Researcher: Which surface does this antibody Fv cover on its target, a DUF6555 family protein from Pseudomonas sp. HR96?

Target sequence: MSKKLYIISYHLHGQPKQFPIHTDQPLTESEAWHWAACDVGVARIPKSTRDKFEKMTKQTAGRFGITDVGYQVR

Starting design: VH: QVQLVESGGGLIQPGGSLRLSCAVSGFTFSSAAMTWVRQAPGKGLEWVSVIFKSGLVLYADSVVGRFTISRDNSKNTLYLQMNSLRAEDTAVYYCASNVDPGLSPAYLEYWGQGTLVTVSS VL: DIQMTQSPSTLSASVGDRVTITCRASQSISDDLAWYQQKPGKAPKLLIYDASSLQSGVPSRFSGSGSGTEFTLTISSLQPDDFATYYCQQAYDLGSVTFGQGTKVDIK

In silico complex, binder last:
Amino acid sequence: MSKKLYIISYHLHGQPKQFPIHTDQPLTESEAWHWAACDVGVARIPKSTRDKFEKMTKQTAGRFGITDVGYQVR
Amino acid sequence: QVQLVESGGGLIQPGGSLRLSCAVSGFTFSSAAMTWVRQAPGKGLEWVSVIFKSGLVLYADSVVGRFTISRDNSKNTLYLQMNSLRAEDTAVYYCASNVDPGLSPAYLEYWGQGTLVTVSS
Amino acid sequence: DIQMTQSPSTLSASVGDRVTITCRASQSISDDLAWYQQKPGKAPKLLIYDASSLQSGVPSRFSGSGSGTEFTLTISSLQPDDFATYYCQQAYDLGSVTFGQGTKVDIK
């Protein structure tokens, strides 16, 4: 079992935030923005691998004050 | 067993202030999105404000600048500070919650029974 | 703001009737719609989310359909417990959540 730990970082209204996630697959930029929105609480957590991520663009997330999303594998 | 219990309603003159509380039990409060919804007597539902688990808050245009939503996760309590009250703020105020992280936080799964705020001269 | 318009505003029906209530959004909201039931003196109760998903504990005679701008709530065989006011709610714009004006279902 080859799960990886990612640390996702972002700013919420300019305040730095970070949190961990575990995943079997490499994280994409789009997924990182969605996970940041989930951490803020404005997006739902996908229920399964068939439950697709909602598209979370920089523009959409920015309306909630989410900026500077990044991620780093550990 | 989920319970949401509002308190702090009453009769107040225009321009006055009230603070509403909503005591919560039966789910992990710190993970929930918490919402105030109001209903004027004989009228429909009007969304007022939400606070997300991150502390991000959003307000209806009708109350922005006058109302402040907040939460105290150590007390499992949601608050609504209402300042500069007007006659049109007269309503039953419900607290409501989104608990299932797989649902949109706008879907209100659990509701309290409401507290009446009357703004009258 | 996204305006939600329900029709009819009121209806009279008998036990056993099929009841249909409609909700129209002023712009597309995808399937981001909920239905609530409210009885006099009580808080609303969530019935349907995501336009057609039945909330746990809600009788199967309730169903929802639609997407985009037009949505329906159907009660397949009205029961005495179903006389209430019904509200739709868009969940598309989290910064300006809006409800329909309500549909009251009265006994004929």
């Amino acid at each position: 079992m080859s799960k990886k730990l990612y640390i996702i970082s972002y700013h919420l209204h300019g305040q730095p935030k970070q949190f961990p996630i575990h995943t079997d697959q490499p994280l994409t930029e789009s997924e990182a923005w969605h996970w940041a929105a989930c951490d803020v609480g404005v997006a739902r957590i996908p229920k399964s691998t068939r439950d697709k991520f909602e598209k979370m663009t920089k523009q959409t997330a920015g309306r909630f004050g989410i900026t500077d999303v990044g991620y780093q594998v550990r | 067993q989920v319970q949401l219990v509002e308190s702090g309603g009453g009769l107040i003159q225009p321009g006055g202030s009230l603070r509403l509380s909503c005591a919560v039990s039966g789910f992990t409060f710190s993970s929930a999105a918490m919402t105030w919804v109001r209903q004027a007597p004989g009228k429909g539902l009007e969304w007022v404000s939400v606070i997300f688990k991150s502390g991000l808050v959003l307000y209806a245009d009708s109350v922005v600048g006058r109302f402040t939503i907040s939460r105290d996760n150590s007390k499992n309590t949601l608050y609504l500070q209402m300042n500069s009250l007007r006659a049109e703020d007269t309503a039953v105020y419900y607290c409501a919650s989104n608990v299932d992280p797989g649902l949109s936080p706008a879907y209100l799964e659990y509701w309290g029974q409401g507290t009446l705020v009357t703004v009258s001269s | 703001d996204i305006q939600m318009t329900q029709s009819p505003s009121t209806l009279s029906a008998s036990v056993g009737d099929r009841v249909t209530i409609t909700c129209r959004a002023s712009q597309s909201i995808s399937d981001d719609l909920a239905w609530y039931q409210q009885k006099p003196g009580k808080a609303p109760k969530l019935l349907i989310y995501d336009a057609s998903s039945l909330q746990s504990g809600v009788p199967s005679r309730f169903s929802g359909s639609g997407s985009g701008t037009e949505f329906t709530l159907t009660i397949s065989s009205l029961q005495p417990d179903d006389f209430a006011t019904y509200y739709c709610q868009q969940a598309y714009d989290l910064g300006s959540v809006t409800f329909g004006q309500g549909t009251k279902v009265d006994i004929k």

Modeller: It covers target V40 at a helix end, the following loop through G41, V42 and I45, and nearby H13 and F64. Numbering is sequential along each chain, without an antibody scheme. Structures and binding effects are all computed, and none is measured.

Researcher: Can I order heavy-chain L103->F without worrying about losing binding?

Modeller: No, predicted binding drops. The CDR-H3 leucine only grazes target R44, and the phenylalanine mutant has no reliable pose. A rigid ring may fit poorly here, but the contacts cannot tell us.

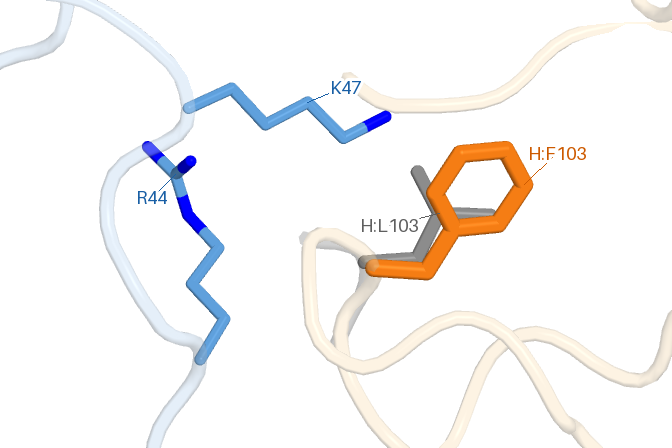
Heavy-chain L103->F near target R44 and K47, with the old side chain gray, the new one orange and target residues blue. In every panel, a dashed line is a polar contact in that particular model; some don't hold up in repeat predictions, and the text doesn't count them.

Researcher: Do heavy-chain K53->S, P101->A, G102->F and S104->F together strengthen the hold?

Modeller: No, predicted binding is far weaker. In the baseline, K53 rests on target G41, while P101 packs against target I45 and shares a backbone hydrogen bond with it. G102 and S104 only skim the target loop. Losing proline's rigidity could unsettle CDR-H3, but with four mutations and no trustworthy pose, the cause is open.

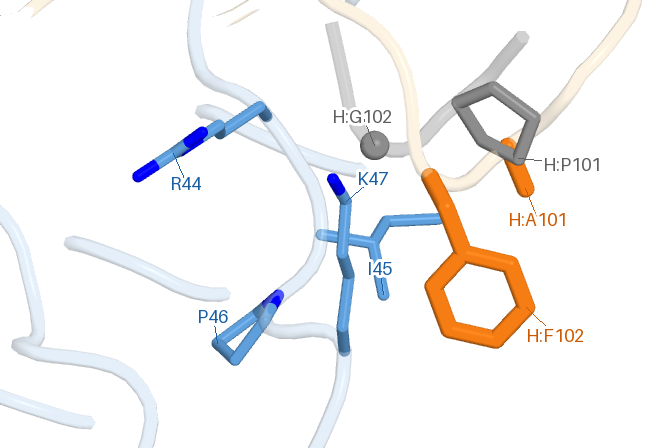
Heavy-chain G102->F and P101->A beside target R44, I45, P46 and K47.

Researcher: Would light-chain G95->L hurt the grip?

Modeller: No, it should improve it greatly. The CDR-L3 glycine makes no lasting contact, whereas leucine packs against target R63 and F64, probably covering exposed nonpolar surface. Elsewhere, heavy-chain S54 gains a backbone-to-backbone hydrogen bond with target V40, and salt bridges form from heavy-chain D100 to target K47 and light-chain D32 to target R44. This mutant becomes the baseline.

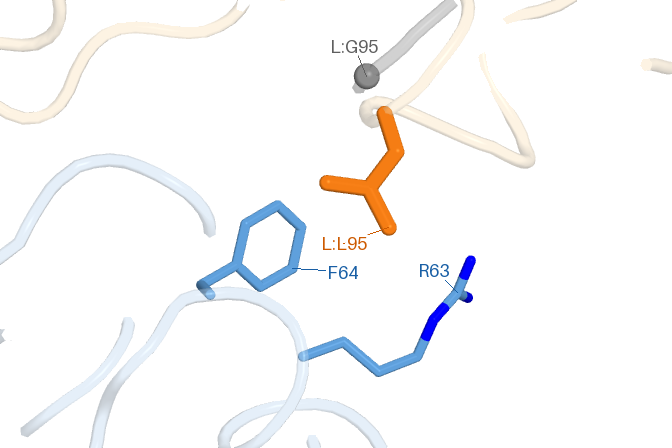
Light-chain G95->L beside target R63 and F64.

Researcher: True or false: heavy-chain G102->Y with light-chain Y92->R favors binding over the baseline.

Modeller: True, as predicted. Where glycine barely reaches, tyrosine lies against target I45, P46 and K47. In CDR-L3, arginine turns a glancing contact with target E54 into a salt bridge. Either gain could help offset the loss of the bridge from heavy-chain D100 to target K47. Both mutations carry forward.

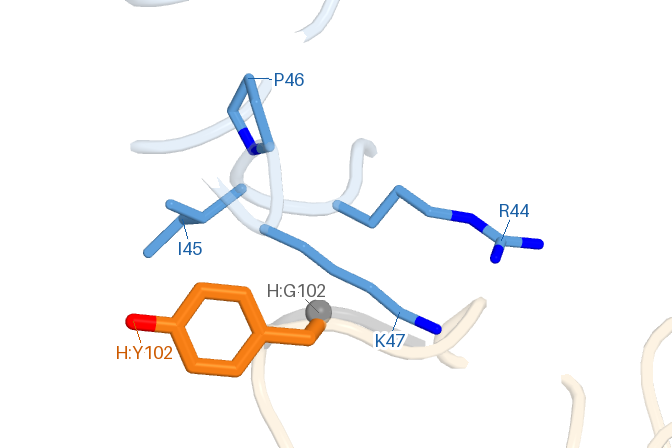
Heavy-chain G102->Y beside target R44, I45, P46 and K47.

Researcher: What does heavy-chain S54->L do to affinity?

Modeller: It lowers predicted affinity. This CDR-H2 serine packs on target V40 and hydrogen-bonds to its backbone through both side chain and main chain. Leucine keeps the packing but loses both bonds, suggesting that a small polar residue suits this spot. The baseline stands.

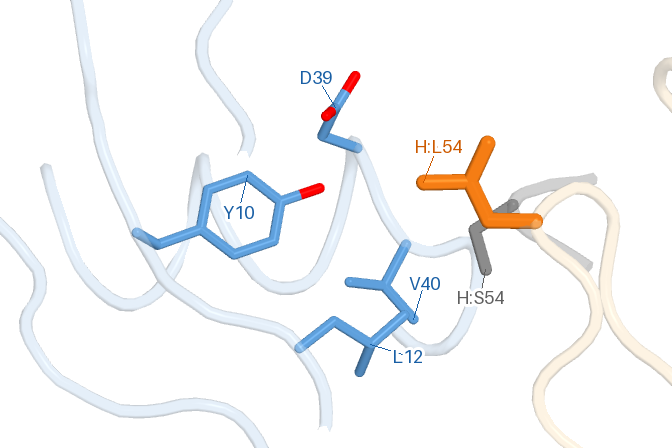
Heavy-chain S54->L near target L12, D39 and V40.

Researcher: Assess whether heavy-chain S54->T with light-chain L94->I damages binding.

Modeller: It does, severely, in the prediction. Threonine keeps the packing and side-chain bond to target V40 but loses the main-chain bond. Isoleucine, like leucine, contacts target V42 and F64. Heavy-chain L56 also leaves target V40, and light-chain D32 and D50 lose salt bridges to target R44. Both new side chains branch close to the backbone, which may shift the loops, though neither is isolated.

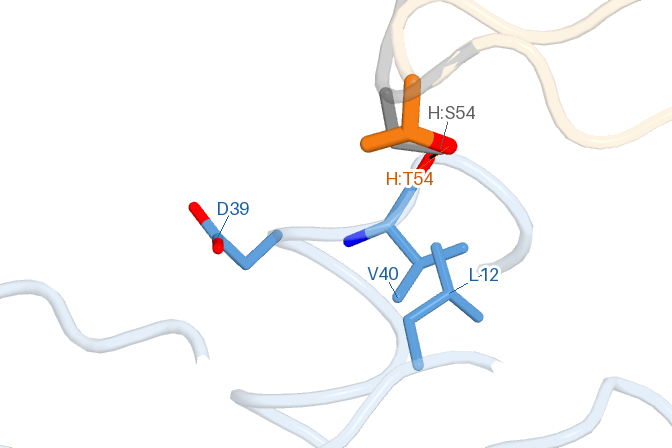
Heavy-chain S54->T near target L12, D39 and V40.

Researcher: Can I safely order heavy-chain S54->T, L56->D and L103->I with light-chain L95->F?

Modeller: No, binding likely drops sharply. T54 touches target L12 and V40 but loses both hydrogen bonds. D56 hydrogen-bonds to target H13 yet gives up leucine's packing on target V40 and F64, placing a charge by a nonpolar patch. I103 and F95 keep their predecessors' contacts, while neighboring CDR-H2 contacts rearrange. I suspect CDR-H2, without being able to single out a mutation.

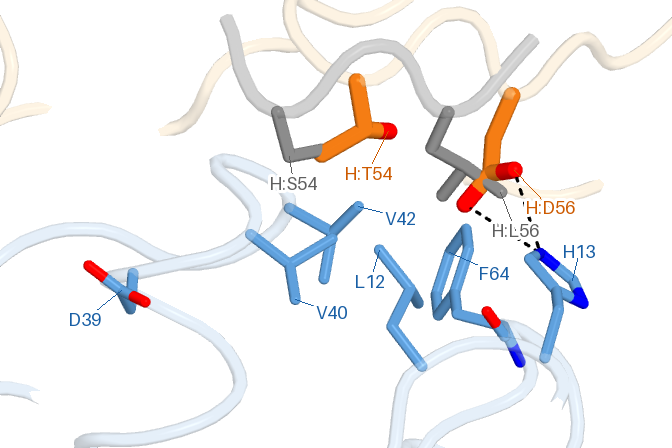
Heavy-chain L56->D and S54->T near target H13, V40 and F64.

Researcher: Do heavy-chain L56->A and Y107->M tighten the hold?

Modeller: No, modelled binding gets much weaker. L56 spans target H13, V40 and F64, whereas alanine scarcely reaches F64. Methionine loses tyrosine's faint contact with target R44. Heavy-chain F52 picks up target F64, but heavy-chain K53 leaves target D39. The missing leucine bulk is the likelier cause, though the mutations come as a pair.

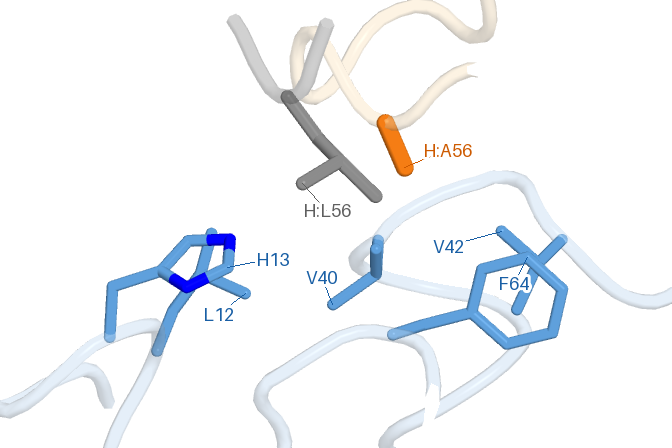
Heavy-chain L56->A near target H13, V40 and F64.

Researcher: Would heavy-chain F52->I with S54->D hurt the grip?

Modeller: Yes, it should weaken binding greatly. In the baseline, F52 lies over target G41 and V42, and S54 bonds to target V40. The mutant has no dependable pose, so I can only infer: isoleucine lacks the flat ring, and aspartate's side chain cannot donate serine's hydrogen bond.

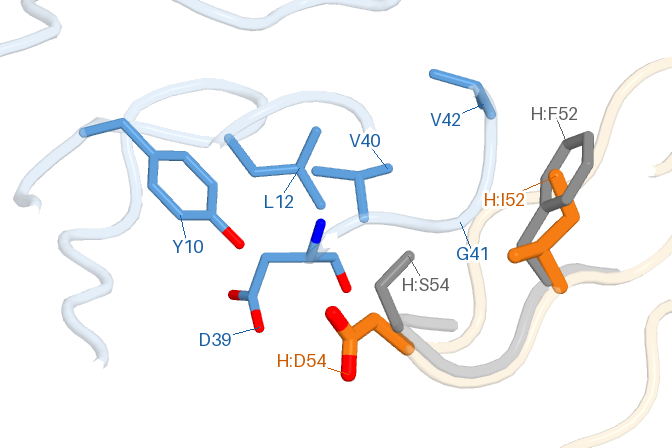
Heavy-chain S54->D and F52->I near target D39, V40, G41 and V42.

Researcher: True or false: light-chain D93->G favors binding.

Modeller: False, it is predicted to disfavor it. Aspartate only brushes target R63, and glycine loses even that. Heavy-chain P105 gains target A43, but both light-chain salt bridges to target R44 disappear. Glycine may loosen CDR-L3, or remove a useful negative charge near the arginine.

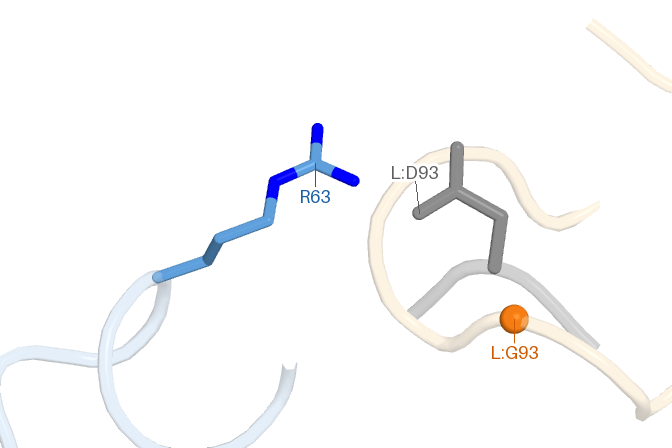
Light-chain D93->G near target R63.

Researcher: What does heavy-chain P105->M do to affinity?

Modeller: It lowers the computed affinity. Proline sits against target V42, while methionine loses that contact and just grazes target G41. The compact ring probably supplies both a close fit and a restraint on CDR-H3.

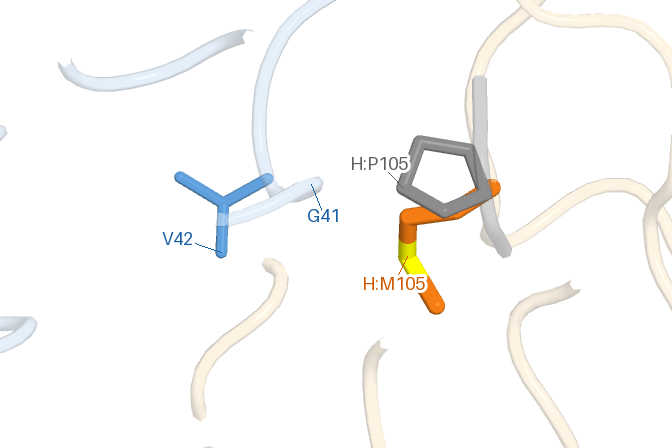
Heavy-chain P105->M near target G41 and V42.

Researcher: Assess whether heavy-chain V99->A, L103->R and S104->N with light-chain D32->E damage binding.

Modeller: They don't; predicted binding improves. Position 99 has no steady target contact either way, and 103 and 104 still only skim target R44. Light-chain E32, in CDR-L1, loses aspartate's salt bridge to that arginine, as does light-chain D50. The contacts don't explain the gain, though they suggest those bridges are dispensable. All four mutations enter the baseline.

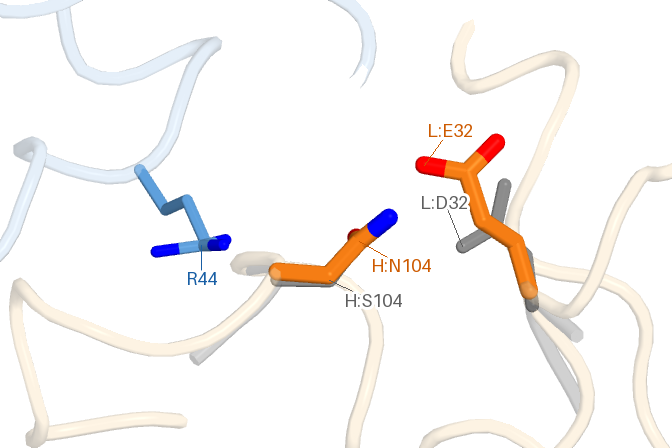
Light-chain D32->E and heavy-chain S104->N near target R44.

Researcher: Can I order light-chain R92->I with L94->Y and expect to keep binding?

Modeller: No, expect a large drop. Isoleucine loses arginine's salt bridge to target E54. Tyrosine keeps leucine's contacts with target V42 and F64 and adds a hydrogen bond to the V42 backbone. That bond apparently cannot make up for the lost charge pair, or the larger ring fits poorly.

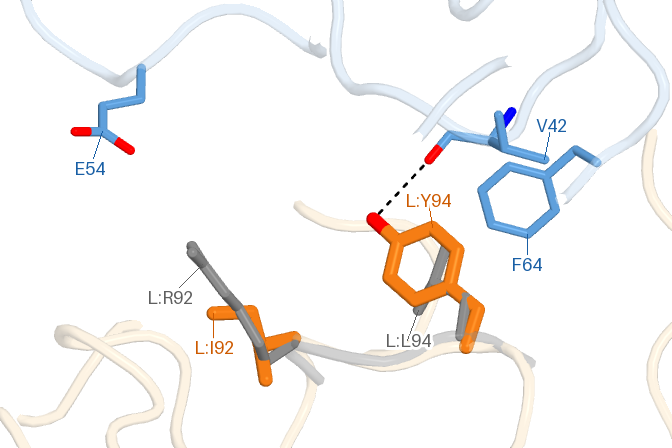
Light-chain L94->Y and R92->I near target V42, E54 and F64.

Researcher: Do heavy-chain F52->R, L58->Q and N104->R with light-chain L95->Q strengthen binding?

Modeller: No, it is predicted to be far weaker. R52 and Q95 hydrogen-bond to the backbones of target G41 and R63, respectively, but give up packing on those residues. Q58 nearly loses target F64, and R104 brings positive charge close to target R44. Heavy-chain K53, S54 and L56 each lose a contact too. Polar replacements seem ill suited to this nonpolar patch, although repulsion may contribute.

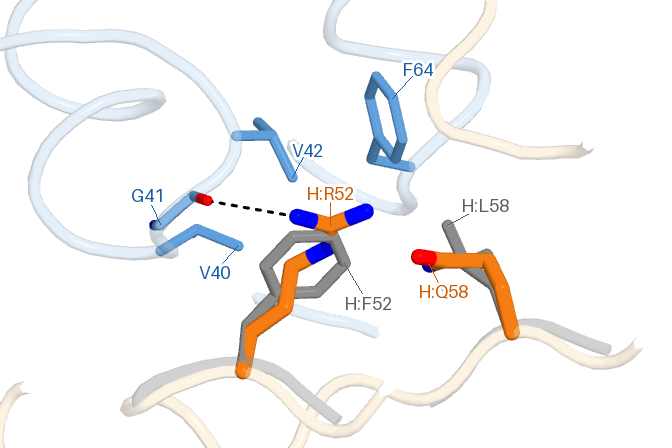
Heavy-chain F52->R and L58->Q near target G41, V42 and F64.

Researcher: Would heavy-chain F29->I, R103->M and A106->L with light-chain R92->Y hurt the grip?

Modeller: Yes, predicted binding weakens greatly. Positions 29 and 106 make no steady target contact before or after, and 103 still barely reaches target R44. The visible loss is the salt bridge from light-chain R92 to target E54, which tyrosine cannot form. The heavy-chain mutations could also disturb loop shape.

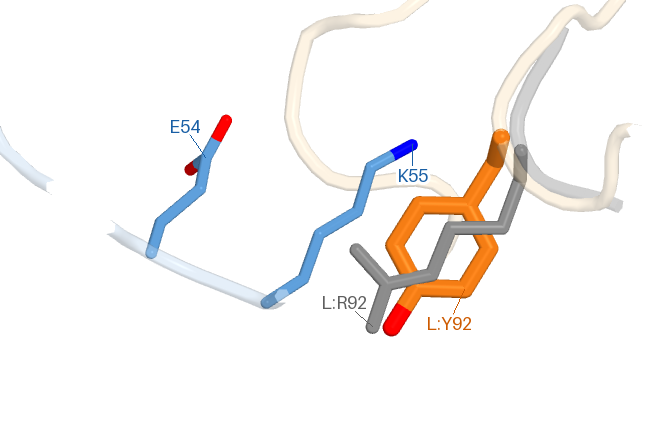
Light-chain R92->Y near target E54 and K55.

Researcher: Which design comes out best overall?

Modeller: The one carrying heavy-chain V99->A, G102->Y, L103->R and S104->N, with light-chain D32->E, Y92->R and G95->L. It has a confidently modelled interface and far better predicted binding than the start.

Final design: VH: QVQLVESGGGLIQPGGSLRLSCAVSGFTFSSAAMTWVRQAPGKGLEWVSVIFKSGLVLYADSVVGRFTISRDNSKNTLYLQMNSLRAEDTAVYYCASNADPYRNPAYLEYWGQGTLVTVSS VL: DIQMTQSPSTLSASVGDRVTITCRASQSISDELAWYQQKPGKAPKLLIYDASSLQSGVPSRFSGSGSGTEFTLTISSLQPDDFATYYCQQARDLLSVTFGQGTKVDIK

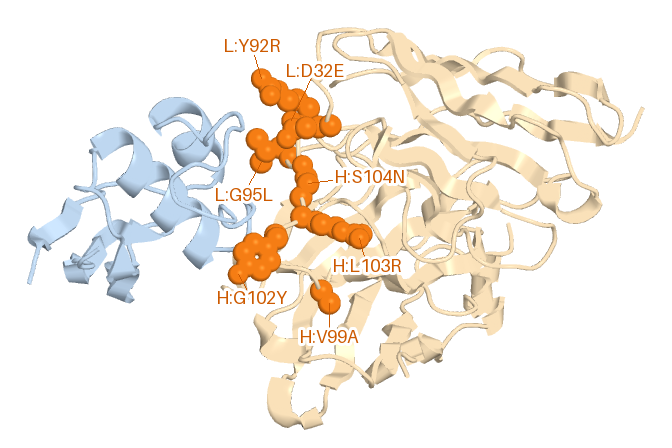
The final complex, with the target pale blue, the binder pale orange and side chains that differ from the start as orange spheres.

Researcher: What does this target want from a binder?

Modeller: The predictions favor nonpolar cover over target V40, G41, V42 and F64, from heavy-chain F52, L56, L58 and P105 and light-chain L94 and L95. Leucine at light-chain 95 is the clearest single gain. They favor a small hydrogen-bond donor, heavy-chain S54, at the target V40 backbone, with heavy-chain P101 and the aromatic Y102 along target I45 to K47. Light-chain R92 and D93 supply opposite charges for target E54 and R63, both forming salt bridges in the final model.

They argue against leucine at heavy-chain 54, phenylalanine at heavy-chain 103, methionine at heavy-chain 105 and glycine at light-chain 93. With less certainty, since those mutations come in groups, they also disfavor removing the positive charge facing target E54, shrinking heavy-chain L56, or trading nonpolar packing for extra hydrogen bonds.